# Mutating a nanobody against ThiS

The target is the thiamine biosynthesis protein ThiS from Alteromonadaceae, a small sulfur carrier.

Target sequence: MIPVFINGQALKVDENLNLQQVLLLATEPLQLDLANIAVAFNQHIVPKSQWSEQGCREGDQIDVFSAVAGG

The binder is a nanobody, with three binding loops, CDR1 to CDR3, on a supporting framework.

Starting sequence: QVQLQESGGGLVQPGGSLRLSCAASGRTDNIAAVSWFRQAPGKEREFVATANGGGTRIFYADSVQGRFTVSRDNAKNTVYLQMNSLKPEDTAVYYCAIYGRIDEYSSETYWGQGTQVTVSS

This is the structural model for those sequences.
């Protein structure tokens, strides 16, 4: 288990999970639609097509924000 | 508290098909996702596919896209990996993993013991 930071909040996750899997953990209880979010990984935007290729390391900073036009 | 049992592995010729099953028992009401991984001899474990708890989002590694399909039977708490057009490079031990949130700060992940898939002529 390693800590990653979702919008600044620590979440301990299995170190074998990729960014896609971590995002499912972060969003599933809130039932957020992953199609409507944007993600920065350590201050770099990661496109949805690359989420399953991006591994996580201890202390990674993941920023999730809505891409819905309501903003 | 969650028990996972993979099955369906075996020996198959190139171009063949197998369906893997991952049966879950115990407390399964807090699952965020179920995933398939594989590990070939001498290689690191690699991601194959994942499905969220609701089954509405399914994601595949590029190397299996279009050949592998994840499906679910909610009544049986079982996830399947249908593997078609198998290639020798698909040879590996296949693992399922179930993971979900405990609270805002922690998660848990359960791993199966693995099932061997061998693609060889």
């Amino acid at each position: 288990m390693i800590p990653v930071f979702i919008n600044g909040q620590a979440l301990k996750v299995d170190e074998n999970l990729n960014l896609q899997q971590v995002l499912l953990l972060a969003t599933e209880p809130l039932q957020l639609d992953l199609a409507n979010i944007a993600v920065a990984f350590n201050q770099h935007i990661v496109p949805k097509s690359q989420w399953s290729e991006q591994g996580c390391r201890e202390g990674d900073q993941i920023d999730v924000f809505s891409a819905v036009a309501g903003g | 508290q969650v028990q996972l049992q993979e099955s369906g592995g075996g020996l198959v010729q190139p171009g063949g098909s197998l369906r893997l099953s991952c049966a879950a028992s115990g407390r399964t009401d807090n699952i965020a996702a179920v995933s398939w991984f594989r590990q070939a001899p001498g290689k690191e474990r690699e991601f194959v596919a994942t499905a969220n708890g609701g089954g509405t989002r399914i994601f595949y590694a590029d190397s299996v896209q279009g050949r592998f399909t994840v499906s679910r039977d909610n009544a049986k708490n079982t996830v399947y990996l249908q593997m078609n057009s198998l290639k020798p490079e698909d040879t590996a031990v296949y693992y399922c993993a179930i993971y979900g949130r405990i609270d805002e700060y922690s998660s848990e992940t359960y791993w199966g013991q693995g099932t061997q898939v061998t693609v060889s002529s």

Numbering runs sequentially along each chain, without an antibody scheme. The target site includes a strand from Q9 to V13, a loop carrying D14, N16 and L17, and a helical stretch from Q20 to P29, with D33 and L34 beyond it.

At the start, the binder's CDR3 runs along the strand, while CDR1 and CDR2 meet the helical stretch. All structures and binding effects here are computed, and however plausible, none has been measured.

## Trial 1: S to N at position 35

Predicted affinity falls with this CDR1 mutation. The binder's S35 hydrogen-bonds to target Q21, whereas the asparagine variant cannot be placed reliably on the target. Asparagine also forms hydrogen bonds, but may be too long for this space.

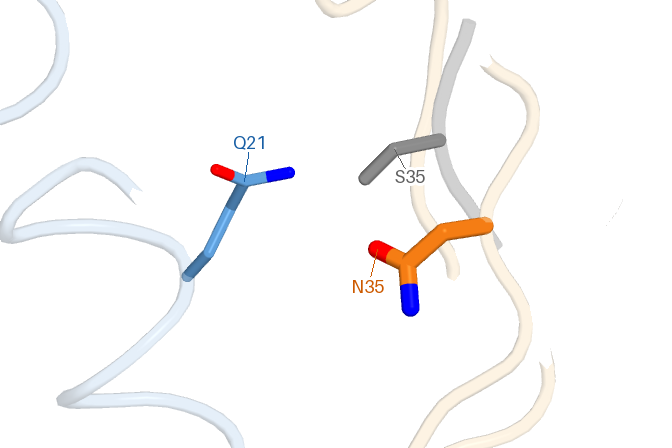
S to N at position 35 beside target Q21, with the old side chain gray, the new one orange and the target blue. Here and below, any dashes link polar atoms that lie close in one sampled model; only those that persist from model to model count as bonds in the text.

## Trial 2: S to T at position 107

This variant is predicted to bind more weakly, so the starting design stays. In CDR3, S107 hydrogen-bonds to the backbone of target K12 and rests against target L25. Threonine adds only a methyl group, yet no dependable pose emerges, leaving no new contacts to explain the loss.

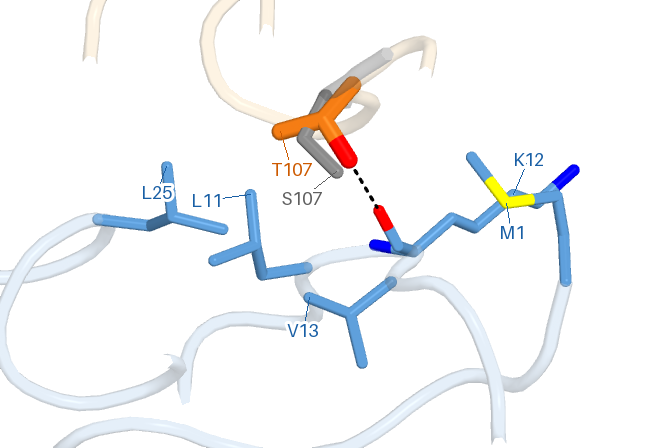
S to T at position 107, with target L11, K12, V13 and L25.

## Trial 3: A to I at position 33, Y to H at position 99

Predicted affinity rises sharply, and the pair becomes the best design so far. In CDR1, A33 only grazes target L24, while isoleucine packs against both Q21 and L24. In CDR3, Y99 touches target L17, Q21 and L25, and the smaller histidine keeps only L17.

Elsewhere, binder F37 meets target N16, binder T50 meets target Q21, and binder N52 hydrogen-bonds to target E28. Shifting bulk from position 99 to 33 may seat the helix better, though neither mutation can be credited alone.

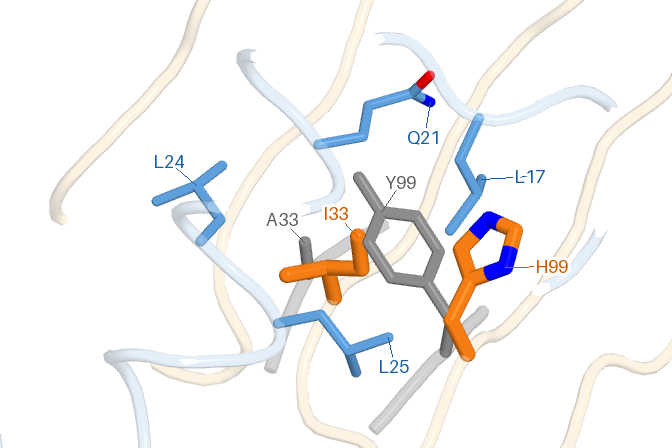
A to I at position 33 and Y to H at position 99, with target L17, Q21, L24 and L25.

## Trial 4: A to V at position 32

Predicted binding is improved, and valine is carried forward. Alanine at this CDR1 position touches only target E28, whereas valine also reaches L25 and P29. Its branched hydrocarbon plausibly suits these nonpolar neighbors. In CDR2, R57 gives up packing against target L24 and gains a salt bridge, a close pairing of opposite charges, with target D33.

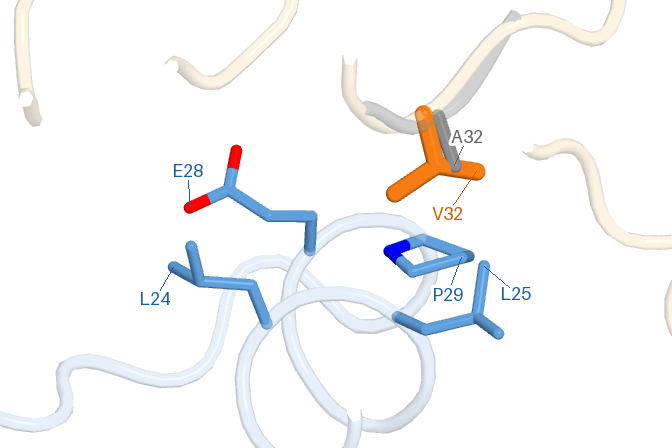
A to V at position 32, with target L24, L25, E28 and P29.

## Trial 5: T to Q at position 109

Predicted binding is essentially unchanged, and the mutation is not kept. The binder's T109, in CDR3, lies against target D14, and the longer glutamine reaches M1 as well. Binder H99 also gains packing and a hydrogen bond with D14. Extra contacts need not bring a net gain, perhaps because polar groups must shed water to make them.

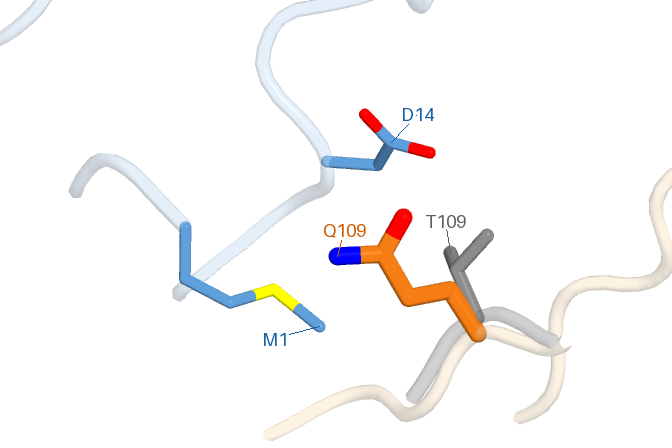
T to Q at position 109, with target M1 and D14.

## Trial 6: V to A at position 32, R to S at position 57

The pair comes out behind in the prediction. Alanine loses valine's contacts with target L25 and P29. Serine, short and neutral, loses arginine's salt bridges to target E28 and D33 and merely brushes L24. Binder N52 also lets go of E28. Undoing trial 4 probably explains part of the loss, while the share due to serine is unknown.

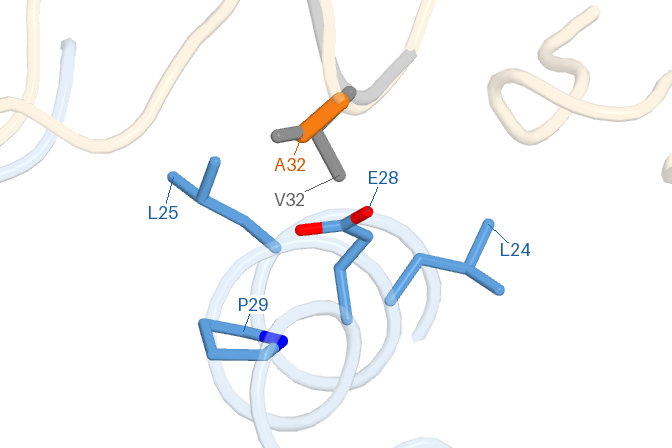
V to A at position 32, with target L24, L25, E28 and P29.

## Trial 7: R to F at position 57, Y to I at position 105

Here predicted affinity falls steeply. Phenylalanine trades the salt bridges for packing against target L24 and L34. In CDR3, isoleucine keeps the backbone hydrogen bond to target K12 but loses tyrosine's contact with Q9. Binder V32 also loses target P29, and binder N52 loses target E28. Hydrophobic packing may be a poor substitute for charge pairing here, although the two mutations are not separated.

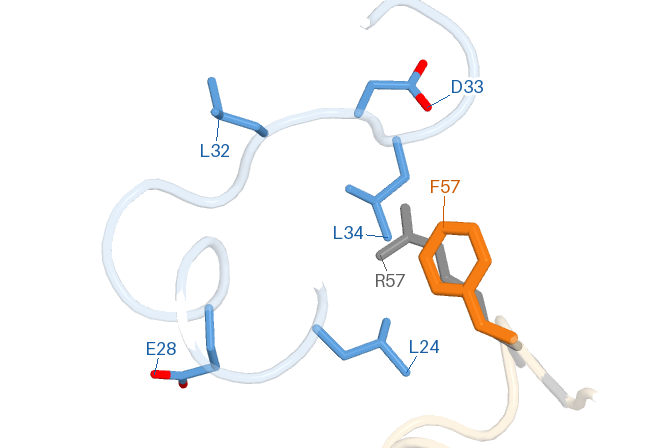
R to F at position 57, with target L24, E28, D33 and L34.

## Trial 8: E to P at position 104

The prediction is about level with the best design so far, which keeps its glutamate. Both residues at this CDR3 position hydrogen-bond to target Q9 through their backbone, which may be why such different side chains are tolerated.

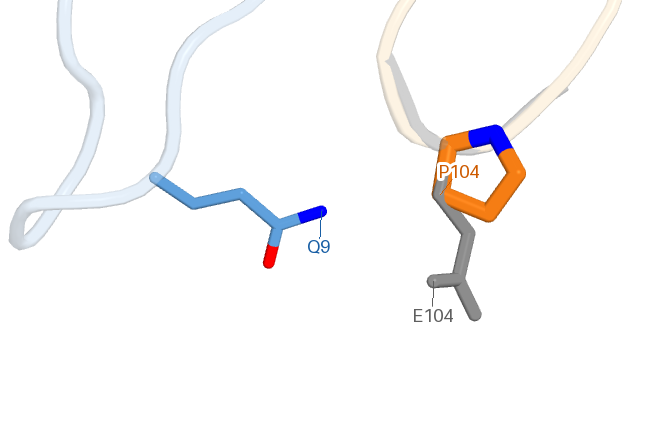
E to P at position 104, beside target Q9.

## Trial 9: I to Y at position 33, T to Q at position 50

Predicted binding is greatly reduced. Binder I33 and T50, the latter in CDR2, both lean on target Q21, and I33 also touches L24. The variant has no trustworthy pose. Enlarging two side chains that face the same residue could crowd the helix.

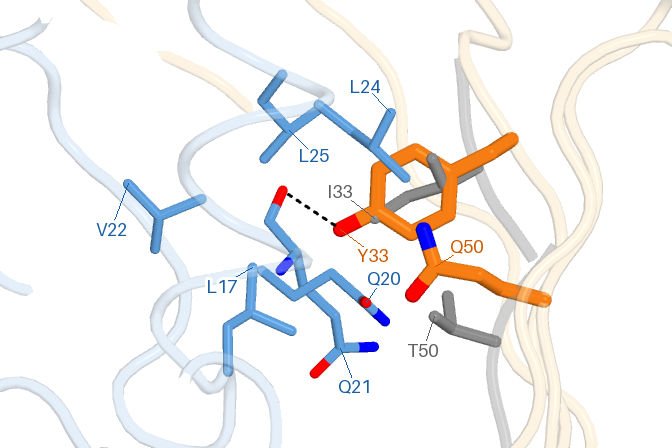
I to Y at position 33 and T to Q at position 50, with target Q20, Q21, L24 and L25.

## Trial 10: T to L at position 50

This single mutation comes out far behind in the prediction. Leucine keeps threonine's contact with target Q21 and adds L24, but binder V32 loses target P29 and binder R57 loses its bridge to target D33. The larger residue may nudge the helix out of place, so that a local gain costs contacts elsewhere.

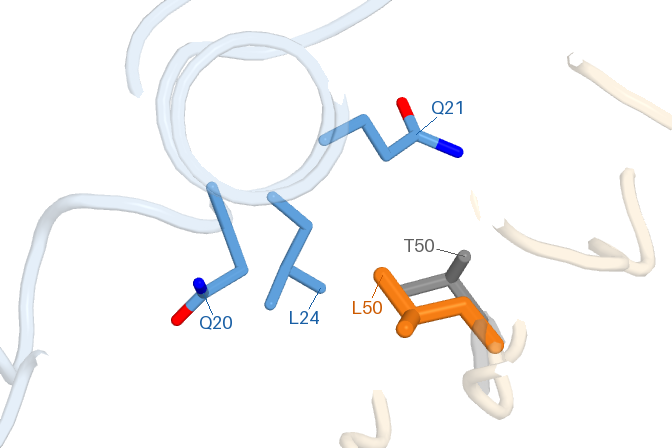
T to L at position 50, with target Q20, Q21 and L24.

## Trial 11: I to E at position 33, T to Y at position 50, Y to N at position 105

The triple variant is predicted to bind much more weakly. The old residues pack against target Q21, L24 and Q9, but the new complex is too uncertain to read. A charge beside nonpolar L24 and a bulky ring at binder position 50 are both possible causes.

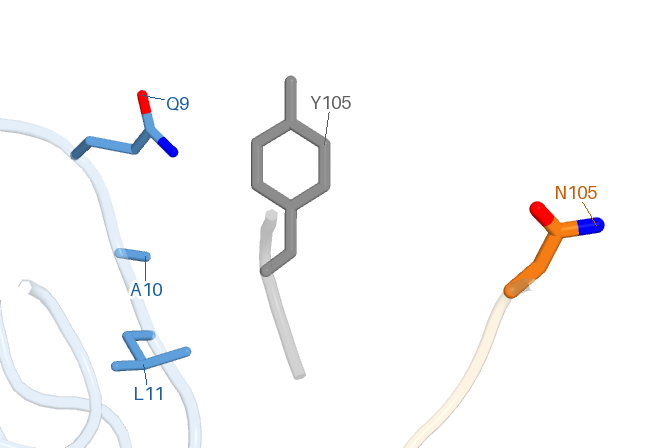
Y to N at position 105, overlaid on the earlier design's pose, with target Q9, A10 and L11.

## Trial 12: V to F at position 32, T to V at position 50, Y to M at position 105

Together these reduce predicted binding. Phenylalanine finds no stable contact, and binder I31 takes over target E28 and P29, suggesting that the ring does not fit where valine sits. Binder V50 touches target Q21 and L24, while binder M105 keeps the backbone bond to target K12 but loses Q9. The bridge from binder R57 to target D33 disappears, as do the contacts of binder E104 with Q9 and binder S107 with L25.

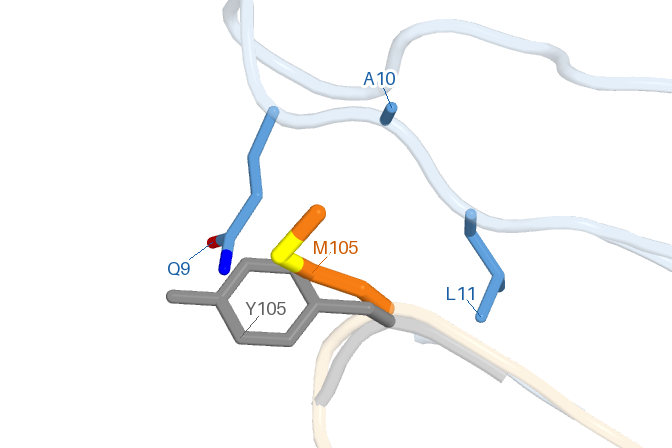
Y to M at position 105, with target Q9, A10 and L11.

## Trial 13: S to Y at position 106

Predicted affinity holds roughly steady, so serine stays. In CDR3, S106 hardly reaches target L11 and K12, whereas tyrosine lies against K12. A ring can cover the hydrocarbon part of lysine, but that brings no clear benefit here.

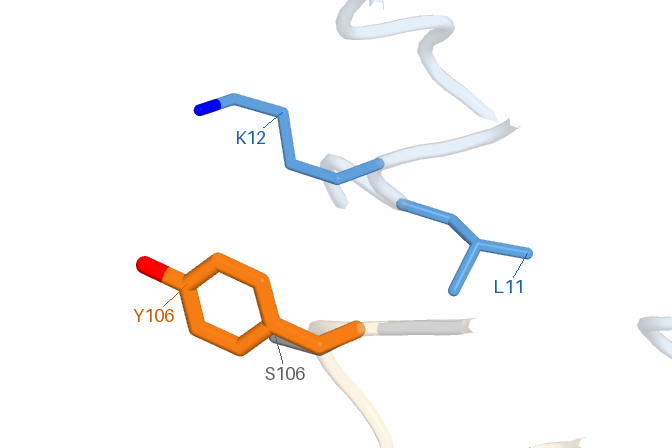
S to Y at position 106, with target L11 and K12.

## Trial 14: I to Y at position 33, R to K at position 101, Y to F at position 105

A large fall in predicted affinity follows, with no reliable pose. In the best design so far, CDR3's R101 packs against target L11, L25 and P29 and hydrogen-bonds to the L25 backbone. Lysine retains the charge but lacks arginine's flat bonding group, and phenylalanine removes a hydroxyl from the ring that meets target Q9. Tyrosine at binder position 33, shared with trial 9, may crowd the helix, but is never tested alone.

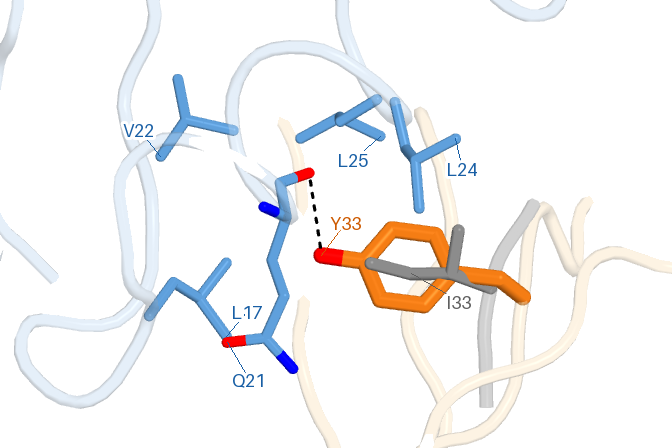
I to Y at position 33, with target L17, Q21, L24 and L25.

## Trial 15: H to W at position 99, T to R at position 109

This pair is predicted to bind far more weakly. Tryptophan keeps histidine's contact with target L17 and adds packing and a hydrogen bond to D14. Arginine keeps threonine's contact with target D14, reaches M1, and forms salt bridges with D14 and E15. These favorable-looking contacts do not explain the result.

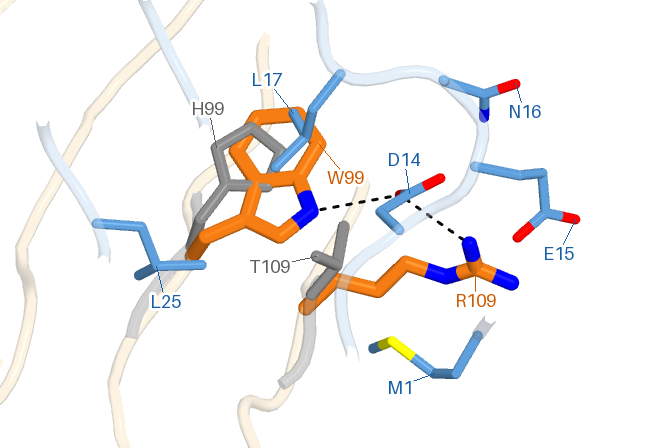
H to W at position 99 and T to R at position 109, with target M1, D14, E15 and L17.

## Trial 16: S to Y at position 106, S to T at position 107, T to Q at position 109

The combination comes out ahead in the prediction and is kept. Binder Y106 rests on target K12, and binder Q109 stays against target D14. Binder T107 preserves the hydrogen bonds to the K12 backbone and packs against target L11 instead of L25. Binder I33 gains packing on L25 as binder R101 loses it, and binder H99 gains packing and a hydrogen bond with D14.

Singly, the mutations at 106 and 109 change little, and the one at 107 sets the starting design back. Their effects therefore appear to depend on one another or on the mutations already adopted.

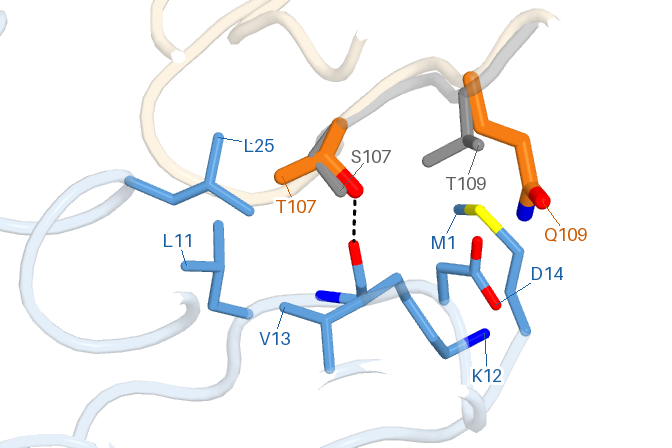
S to T at position 107 and T to Q at position 109, with target L11, K12, D14 and L25.

## The resulting design

The design from trial 16 is the best overall, with a confidently modelled interface, and is predicted to bind far more tightly than the start. Its new residues are V32, I33, H99, Y106, T107 and Q109.

Final sequence: QVQLQESGGGLVQPGGSLRLSCAASGRTDNIVIVSWFRQAPGKEREFVATANGGGTRIFYADSVQGRFTVSRDNAKNTVYLQMNSLKPEDTAVYYCAIHGRIDEYYTEQYWGQGTQVTVSS

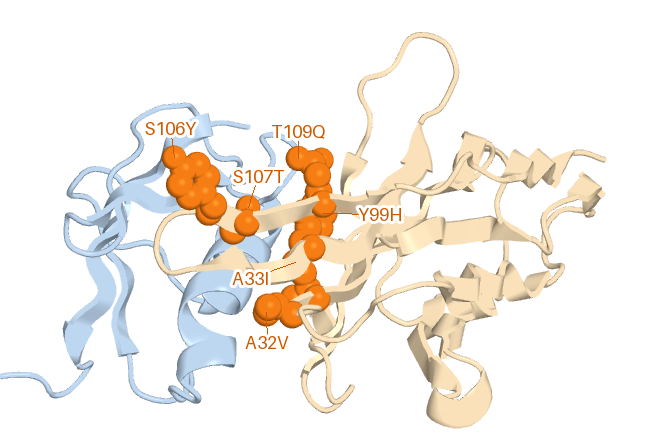
The final complex, with the target pale blue, the binder pale orange and side chains that differ from the start as orange spheres.

## What this target wants

Against the target helix, the predictions favor medium-sized hydrophobic residues, binder V32 and I33, the latter adopted alongside H99. They favor the binder's small polar S35 and T50 at target Q21, and its N52 and positively charged R57 at target E28, with R57 also reaching D33.

Along the strand, they favor a CDR3 that hydrogen-bonds to the backbone of target K12 through positions 105 and 107, keeps tyrosine at 105 against target Q9, and carries Y106, T107 and Q109 as a set. Binder R101 spans strand and helix.

The predictions argue against added bulk at binder positions 35 and 50. On the weaker evidence of combined mutations, they also disfavor rings at 32 or 33, a negative charge at 33, the loss of R57, and W99 together with R109, however attractive that pair's contacts look.